# Swaps in the loops of a nanobody against a Eubacterium protein

The surface this nanobody covered was a patchwork of loops, helices and bits of strand, with charged side chains scattered among aromatic ones. It belonged to a putative restriction endonuclease domain-containing protein from Eubacterium. Every structure and binding outcome here was computed, not measured.

Target: MDEHHLYELIDDMVLMAPRPGVLHQSILFNLSVALAPFFKGKTCRPFSELEVRLNKDIFVPDISVLCDPEKFSDQRYEGAPDIAVEILSPGSMRTDLFTKLNKYQLAGVQEYWIVSPKSKTIIVHTFWKREVSEYTLEETLASGIFEDLKIPLSDIFPKTP

Starting nanobody: QVQLVESGGGSVQAGGSLRLSCAASGQTVYIRTLGWFRQAPGKEREGVAALNRGGTSIYYADSVKGRFTVSLDNAKNTVYLQMNSLKPEDTALYYCAASNRPGGDFLDPKEYLYWGQGTQVTVSA

Numbering runs sequentially along each chain, not by an antibody scheme. Each trial altered the running best, initially the starting nanobody, in its binding loops: CDR1, CDR2 and CDR3.

## Trial 1: G to D at position 54, P to A at position 102

Together, these swaps were a large predicted loss for binding. The binder's P102 had nestled against target C44, C67 and F146, while G54 grazed target D68 and E70. The variant could not be placed confidently. Alanine may have underfilled the nonpolar patch, or aspartate may have been repelled by its acidic neighbours.

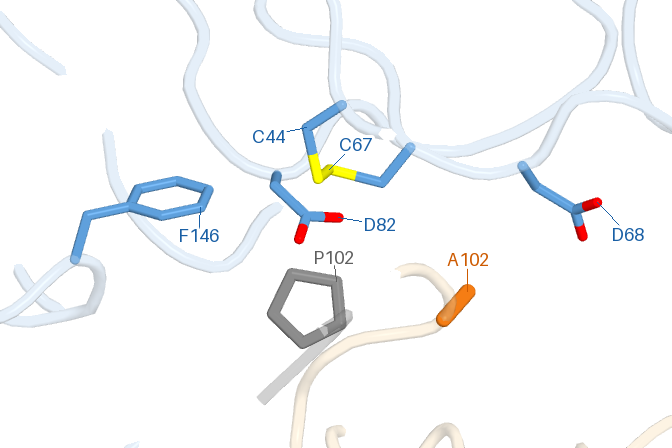
P to A at position 102, with the old side chain gray, the new one orange, and target residues including C44, C67 and F146 blue. Here and below, any dashes link polar atoms that lie close in one sampled model; the text goes by what most predictions agree on, which may be fewer bonds.

## Trial 2: V to H at position 29, G to K at position 55

The pair's predicted effect on affinity was severely detrimental. V29 in CDR1 had rested on target G108, and G55 in CDR2 had no steady partner. No reliable pose emerged. Perhaps polar histidine suited the G108 contact poorly, or CDR2 needed glycine's flexibility.

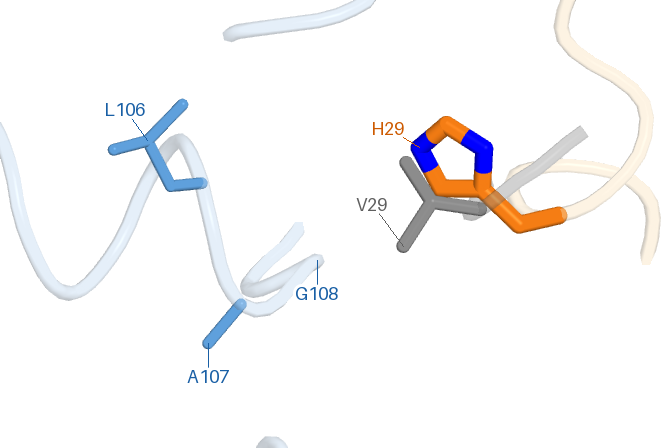
V to H at position 29, beside target L106, A107 and G108.

## Trial 3: R to Y at position 32, G to Y at position 54

With both tyrosines engineered in, the target was predicted to find the nanobody a far looser partner. The binder's R32 had formed a salt bridge with target D82, hydrogen-bonded to the G108 backbone and leaned on Q110. Tyrosine cannot supply that positive charge, and a ring at position 54 may have crowded target D68 and E70. The variant's placement was too uncertain to tell.

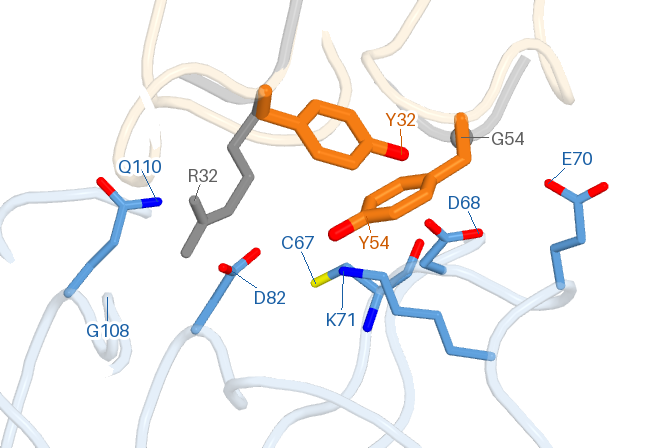
R to Y at position 32 and G to Y at position 54, laid onto the earlier pose near target D68, E70, D82 and Q110.

## Trial 4: R to I at position 32, N to L at position 100

With these swaps in place, the modelled target was engaged far worse than by the running best. The binder's N100 had hydrogen-bonded to target Q110 through both backbone and side chain, and touched W128. No convincing arrangement was found. Both replacements were nonpolar, so the likely cost was R32's salt bridge, N100's side-chain hydrogen bond, or both.

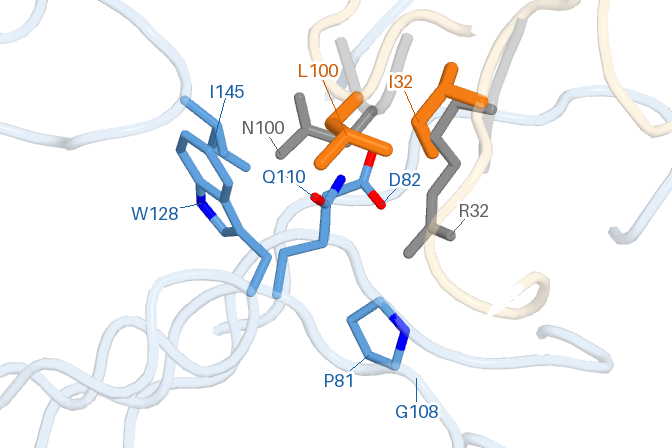
N to L at position 100 and R to I at position 32, laid onto the earlier pose near target D82, G108, Q110 and W128.

## Trial 5: N to Y at position 100

Predicted binding after this lone swap was much weaker, and the nanobody had no dependable pose. An aromatic ring might seem a good neighbour for target W128, but the site apparently preferred a compact amide positioned to bond with target Q110.

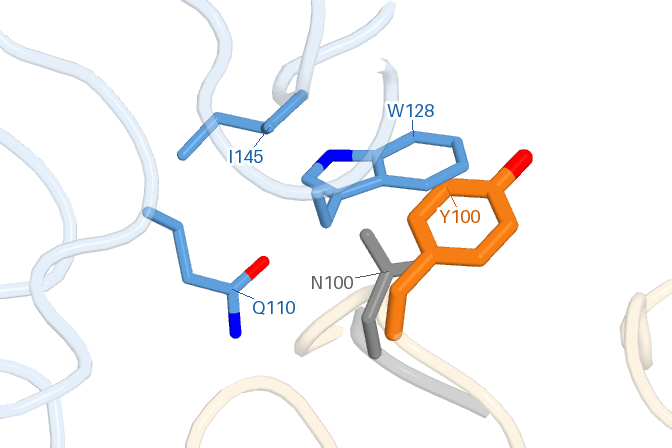
N to Y at position 100, beside target Q110, W128 and I145.

## Trial 6: G to N at position 55, P to I at position 102

This variant was expected to bind far more weakly than the running best. Its contacts could not be established. Isoleucine is nonpolar enough for target C44, C67 and F146, so proline's rigid shape may have mattered, though losing the binder's G55 could equally have been responsible.

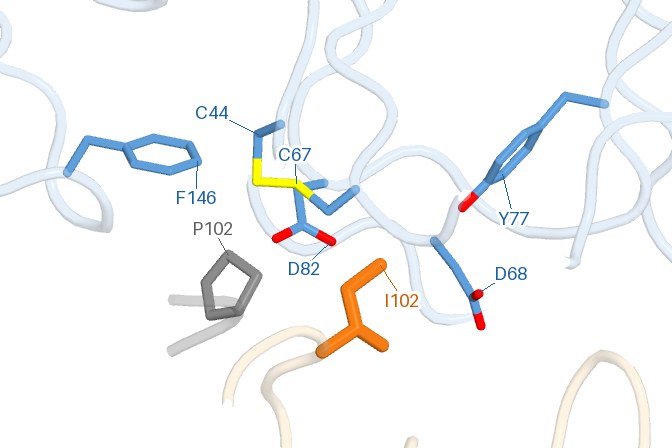
P to I at position 102, with target residues including C44, C67 and F146.

## Trial 7: N to F at position 100, P to K at position 102

These two CDR3 swaps were a heavy loss for computed binding, leaving no trustworthy pose. Phenylalanine lacks the amide that had bonded to target Q110, and lysine put a charge where proline had met nonpolar surface. Either could have sufficed.

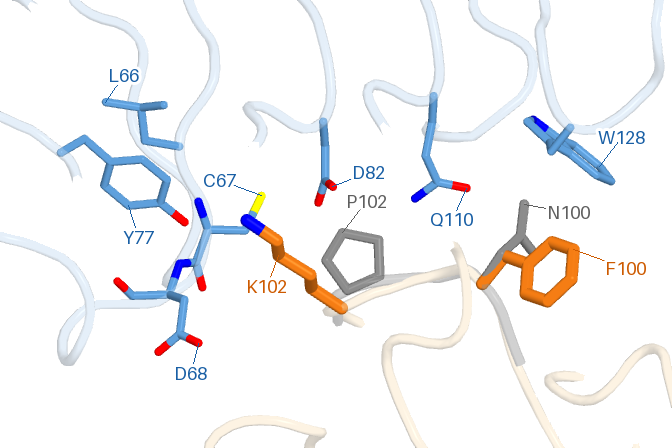
N to F at position 100 and P to K at position 102, laid onto the earlier pose near target C67, D82, Q110 and W128.

## Trial 8: V to L at position 29, R to Q at position 32

The expected effect of these swaps on affinity was strongly detrimental. Leucine kept position 29 nonpolar, but neutral glutamine could not reproduce the salt bridge to target D82. That seemed the likelier cause, although the swaps were not separated and the new contacts were unresolved. The starting nanobody remained the running best.

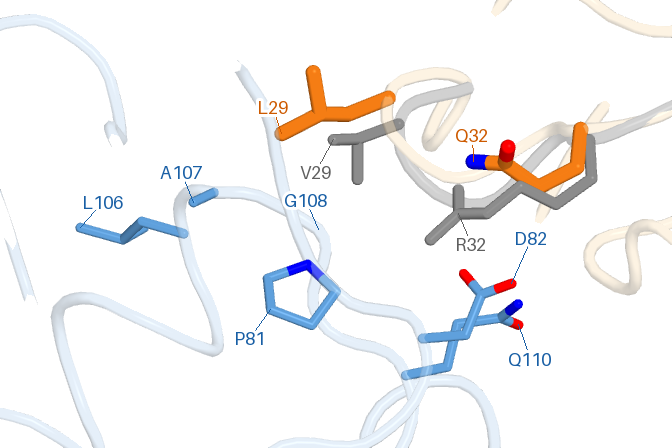
R to Q at position 32 and V to L at position 29, laid onto the earlier pose near target D82, G108 and Q110.

## Trial 9: G to E at position 103

With this glutamate built in, the nanobody was predicted to be a tighter partner, and it became the running best. The binder's G103 had made no lasting contact. E103 lay against target K42, C44 and F146 and hydrogen-bonded to the backbone of T43 and C44. A carboxylate readily accepts bonds from backbone NH groups, which plausibly gave CDR3 an extra anchor.

Elsewhere, the binder's P102 reached target I145. Its R32 gained a salt bridge to target D68 but let go of G108 and Q110, and its T56 left target E70.

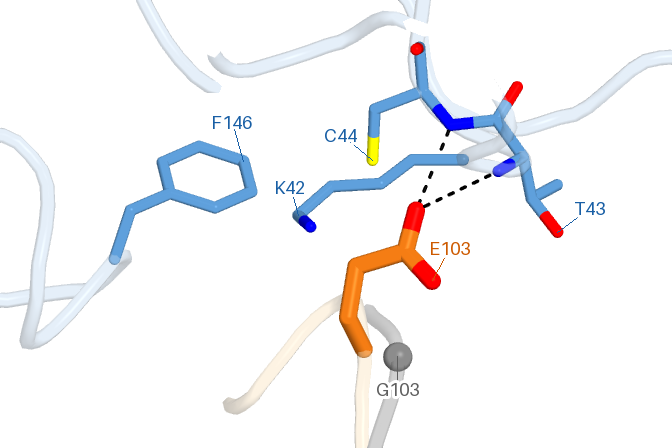
G to E at position 103, beside target K42, T43, C44 and F146.

## Trial 10: T to A at position 33, S to R at position 57

With this pair in place, predicted engagement was better than with the running best, and both were carried forward. Position 33 had no steady target contact before or after, and R57 only brushed target T43, where serine had had no partner.

The binder's R32 and T56 returned to their starting contacts, while its P102 lost target I145 and its Y30 lost a contact with target Q110. These trades did not clearly explain the gain.

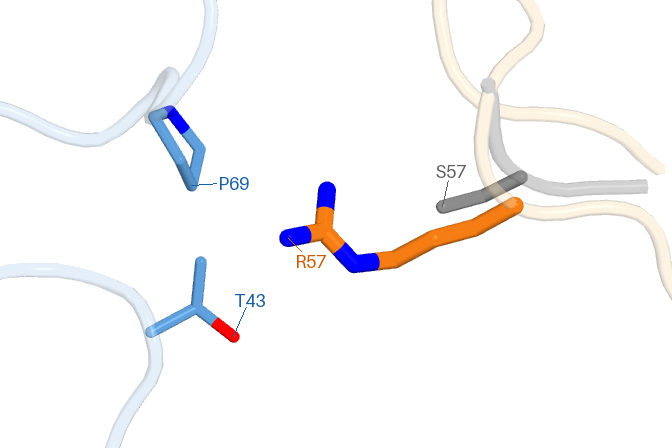
S to R at position 57, beside target T43 and P69.

## Trial 11: V to I at position 29, G to S at position 54

Modelled binding after these swaps was stronger, and both joined the running best. The binder's I29 sat on target G108 as valine had, and S54 lightly touched target D68 and E70, where glycine by then had no steady contact.

The binder's R57 also gained a hydrogen bond to target T43, and its P102 regained target I145. The slightly larger side chains may have settled the loops, but neither swap could be credited alone.

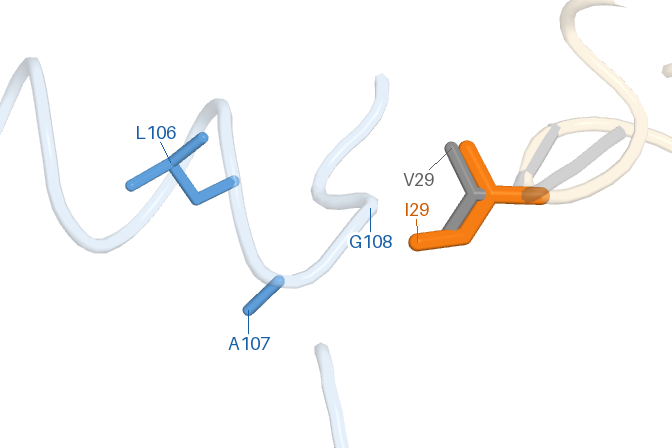
V to I at position 29, beside target L106, A107 and G108.

## Trial 12: R to S at position 57, E to G at position 103

This double reversion was expected to bind much more weakly than the running best. Neither restored residue held the target, so R57's bond to target T43 vanished along with E103's whole set of contacts. A new hydrogen bond from binder S54 to target D68 evidently did not compensate.

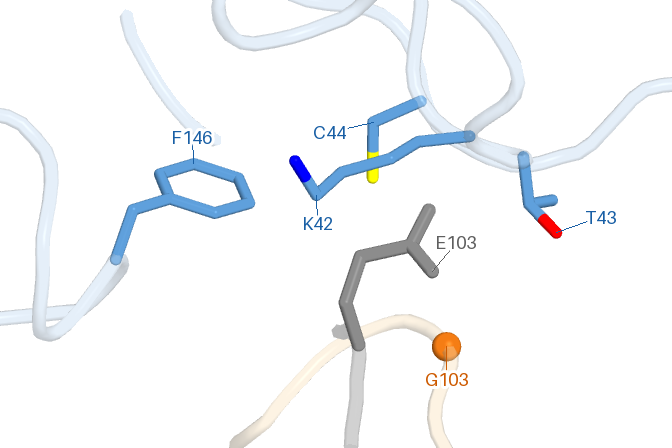
E to G at position 103, beside target K42, T43, C44 and F146.

## Trial 13: I to V at position 29, E to Y at position 103

The combination was a predicted loss for binding. The binder's V29 still met target G108. Y103 gave up target K42, T43 and C44, instead lying against I145 and F146 and bonding to the I145 backbone. The binder's R57 also lost its bond to target T43. Tyrosine's alternative foothold may have partly replaced glutamate's.

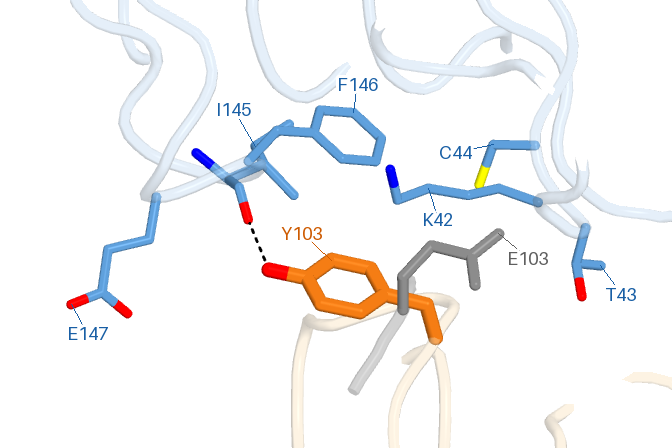
E to Y at position 103, with target residues including T43, C44, I145 and F146.

## Trial 14: E to N at position 103

This swap's computed effect on affinity was sharply detrimental. N103 still touched target K42 and C44, but lost F146 and the backbone hydrogen bonds. The binder's P102 slipped off target I145, although S54 gained a bond to target D68 and N100 added packing against target Q110. Shorter and uncharged, asparagine probably could not grip the target's backbone as glutamate had.

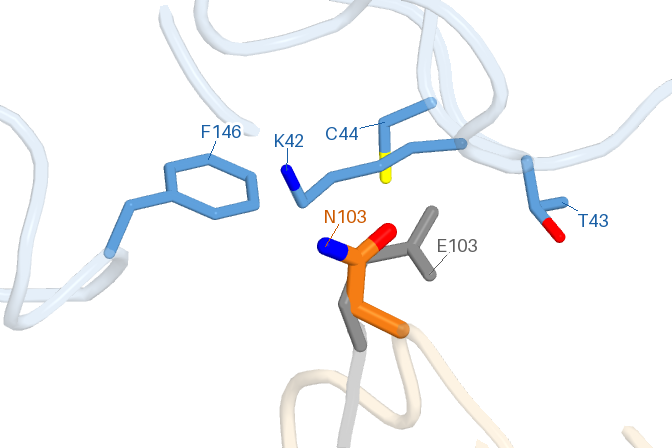
E to N at position 103, beside target K42, T43, C44 and F146.

## Trial 15: S to G at position 54, N to Q at position 100

Given these swaps, the nanobody was predicted to be a far looser partner, with no credible pose. Glycine at position 54 had been tolerated earlier, which cast suspicion on Q100. Glutamine keeps the amide, but its extra carbon may have misaligned the bonds to target Q110.

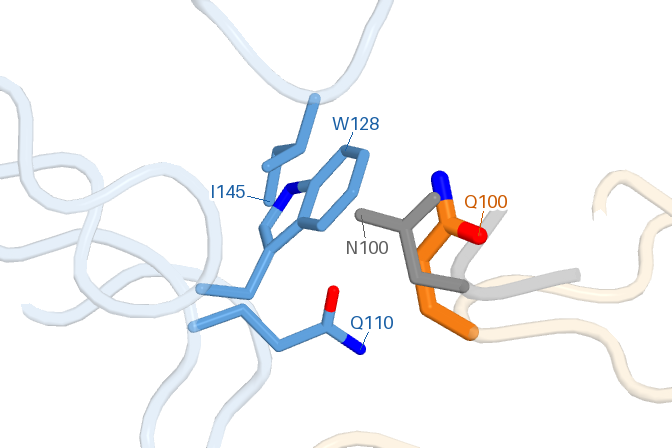
N to Q at position 100, beside target Q110, W128 and I145.

## The resulting design

The overall best came from trial 11. It carried V to I at position 29, T to A at position 33, G to S at position 54, S to R at position 57 and G to E at position 103. It was predicted to bind far better than the start, with moderate confidence in its modelled interface.

Final nanobody: QVQLVESGGGSVQAGGSLRLSCAASGQTIYIRALGWFRQAPGKEREGVAALNRSGTRIYYADSVKGRFTVSLDNAKNTVYLQMNSLKPEDTALYYCAASNRPEGDFLDPKEYLYWGQGTQVTVSA

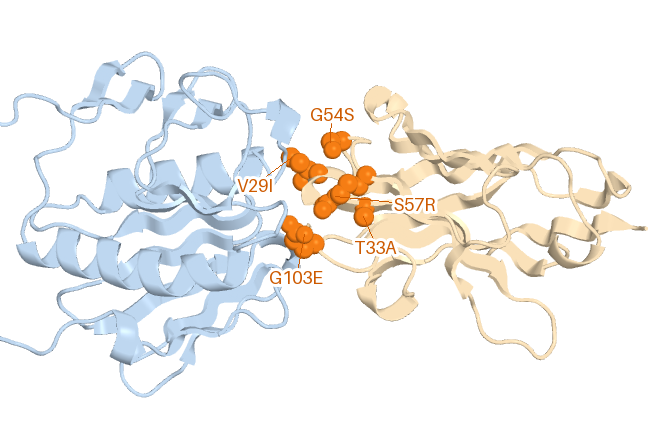
The whole final complex, with the target pale blue, the binder pale orange and side chains that differ from the start as orange spheres.

## What this target wants

The predictions favored glutamate at binder position 103, reaching the backbone of target T43 and C44. It was the only improvement traced to a single swap. They also favored three original binder residues: positively charged R32 opposite target D82, compact N100 bonded to target Q110, and P102 against target C44, C67 and F146. The evidence for R32 and P102 came only from paired swaps.

Around that core, the favored design had nonpolar I29 on target G108, small residues at positions 33 and 54, and R57 bonded to target T43. The binder's Y30 and L113 covered target W128, and its R101 paired with target E147, but these were never varied.

The predictions argued against removing the charge at position 32, putting anything larger or nonpolar at 100, replacing the proline at 102, or using a short, neutral or aromatic residue at 103.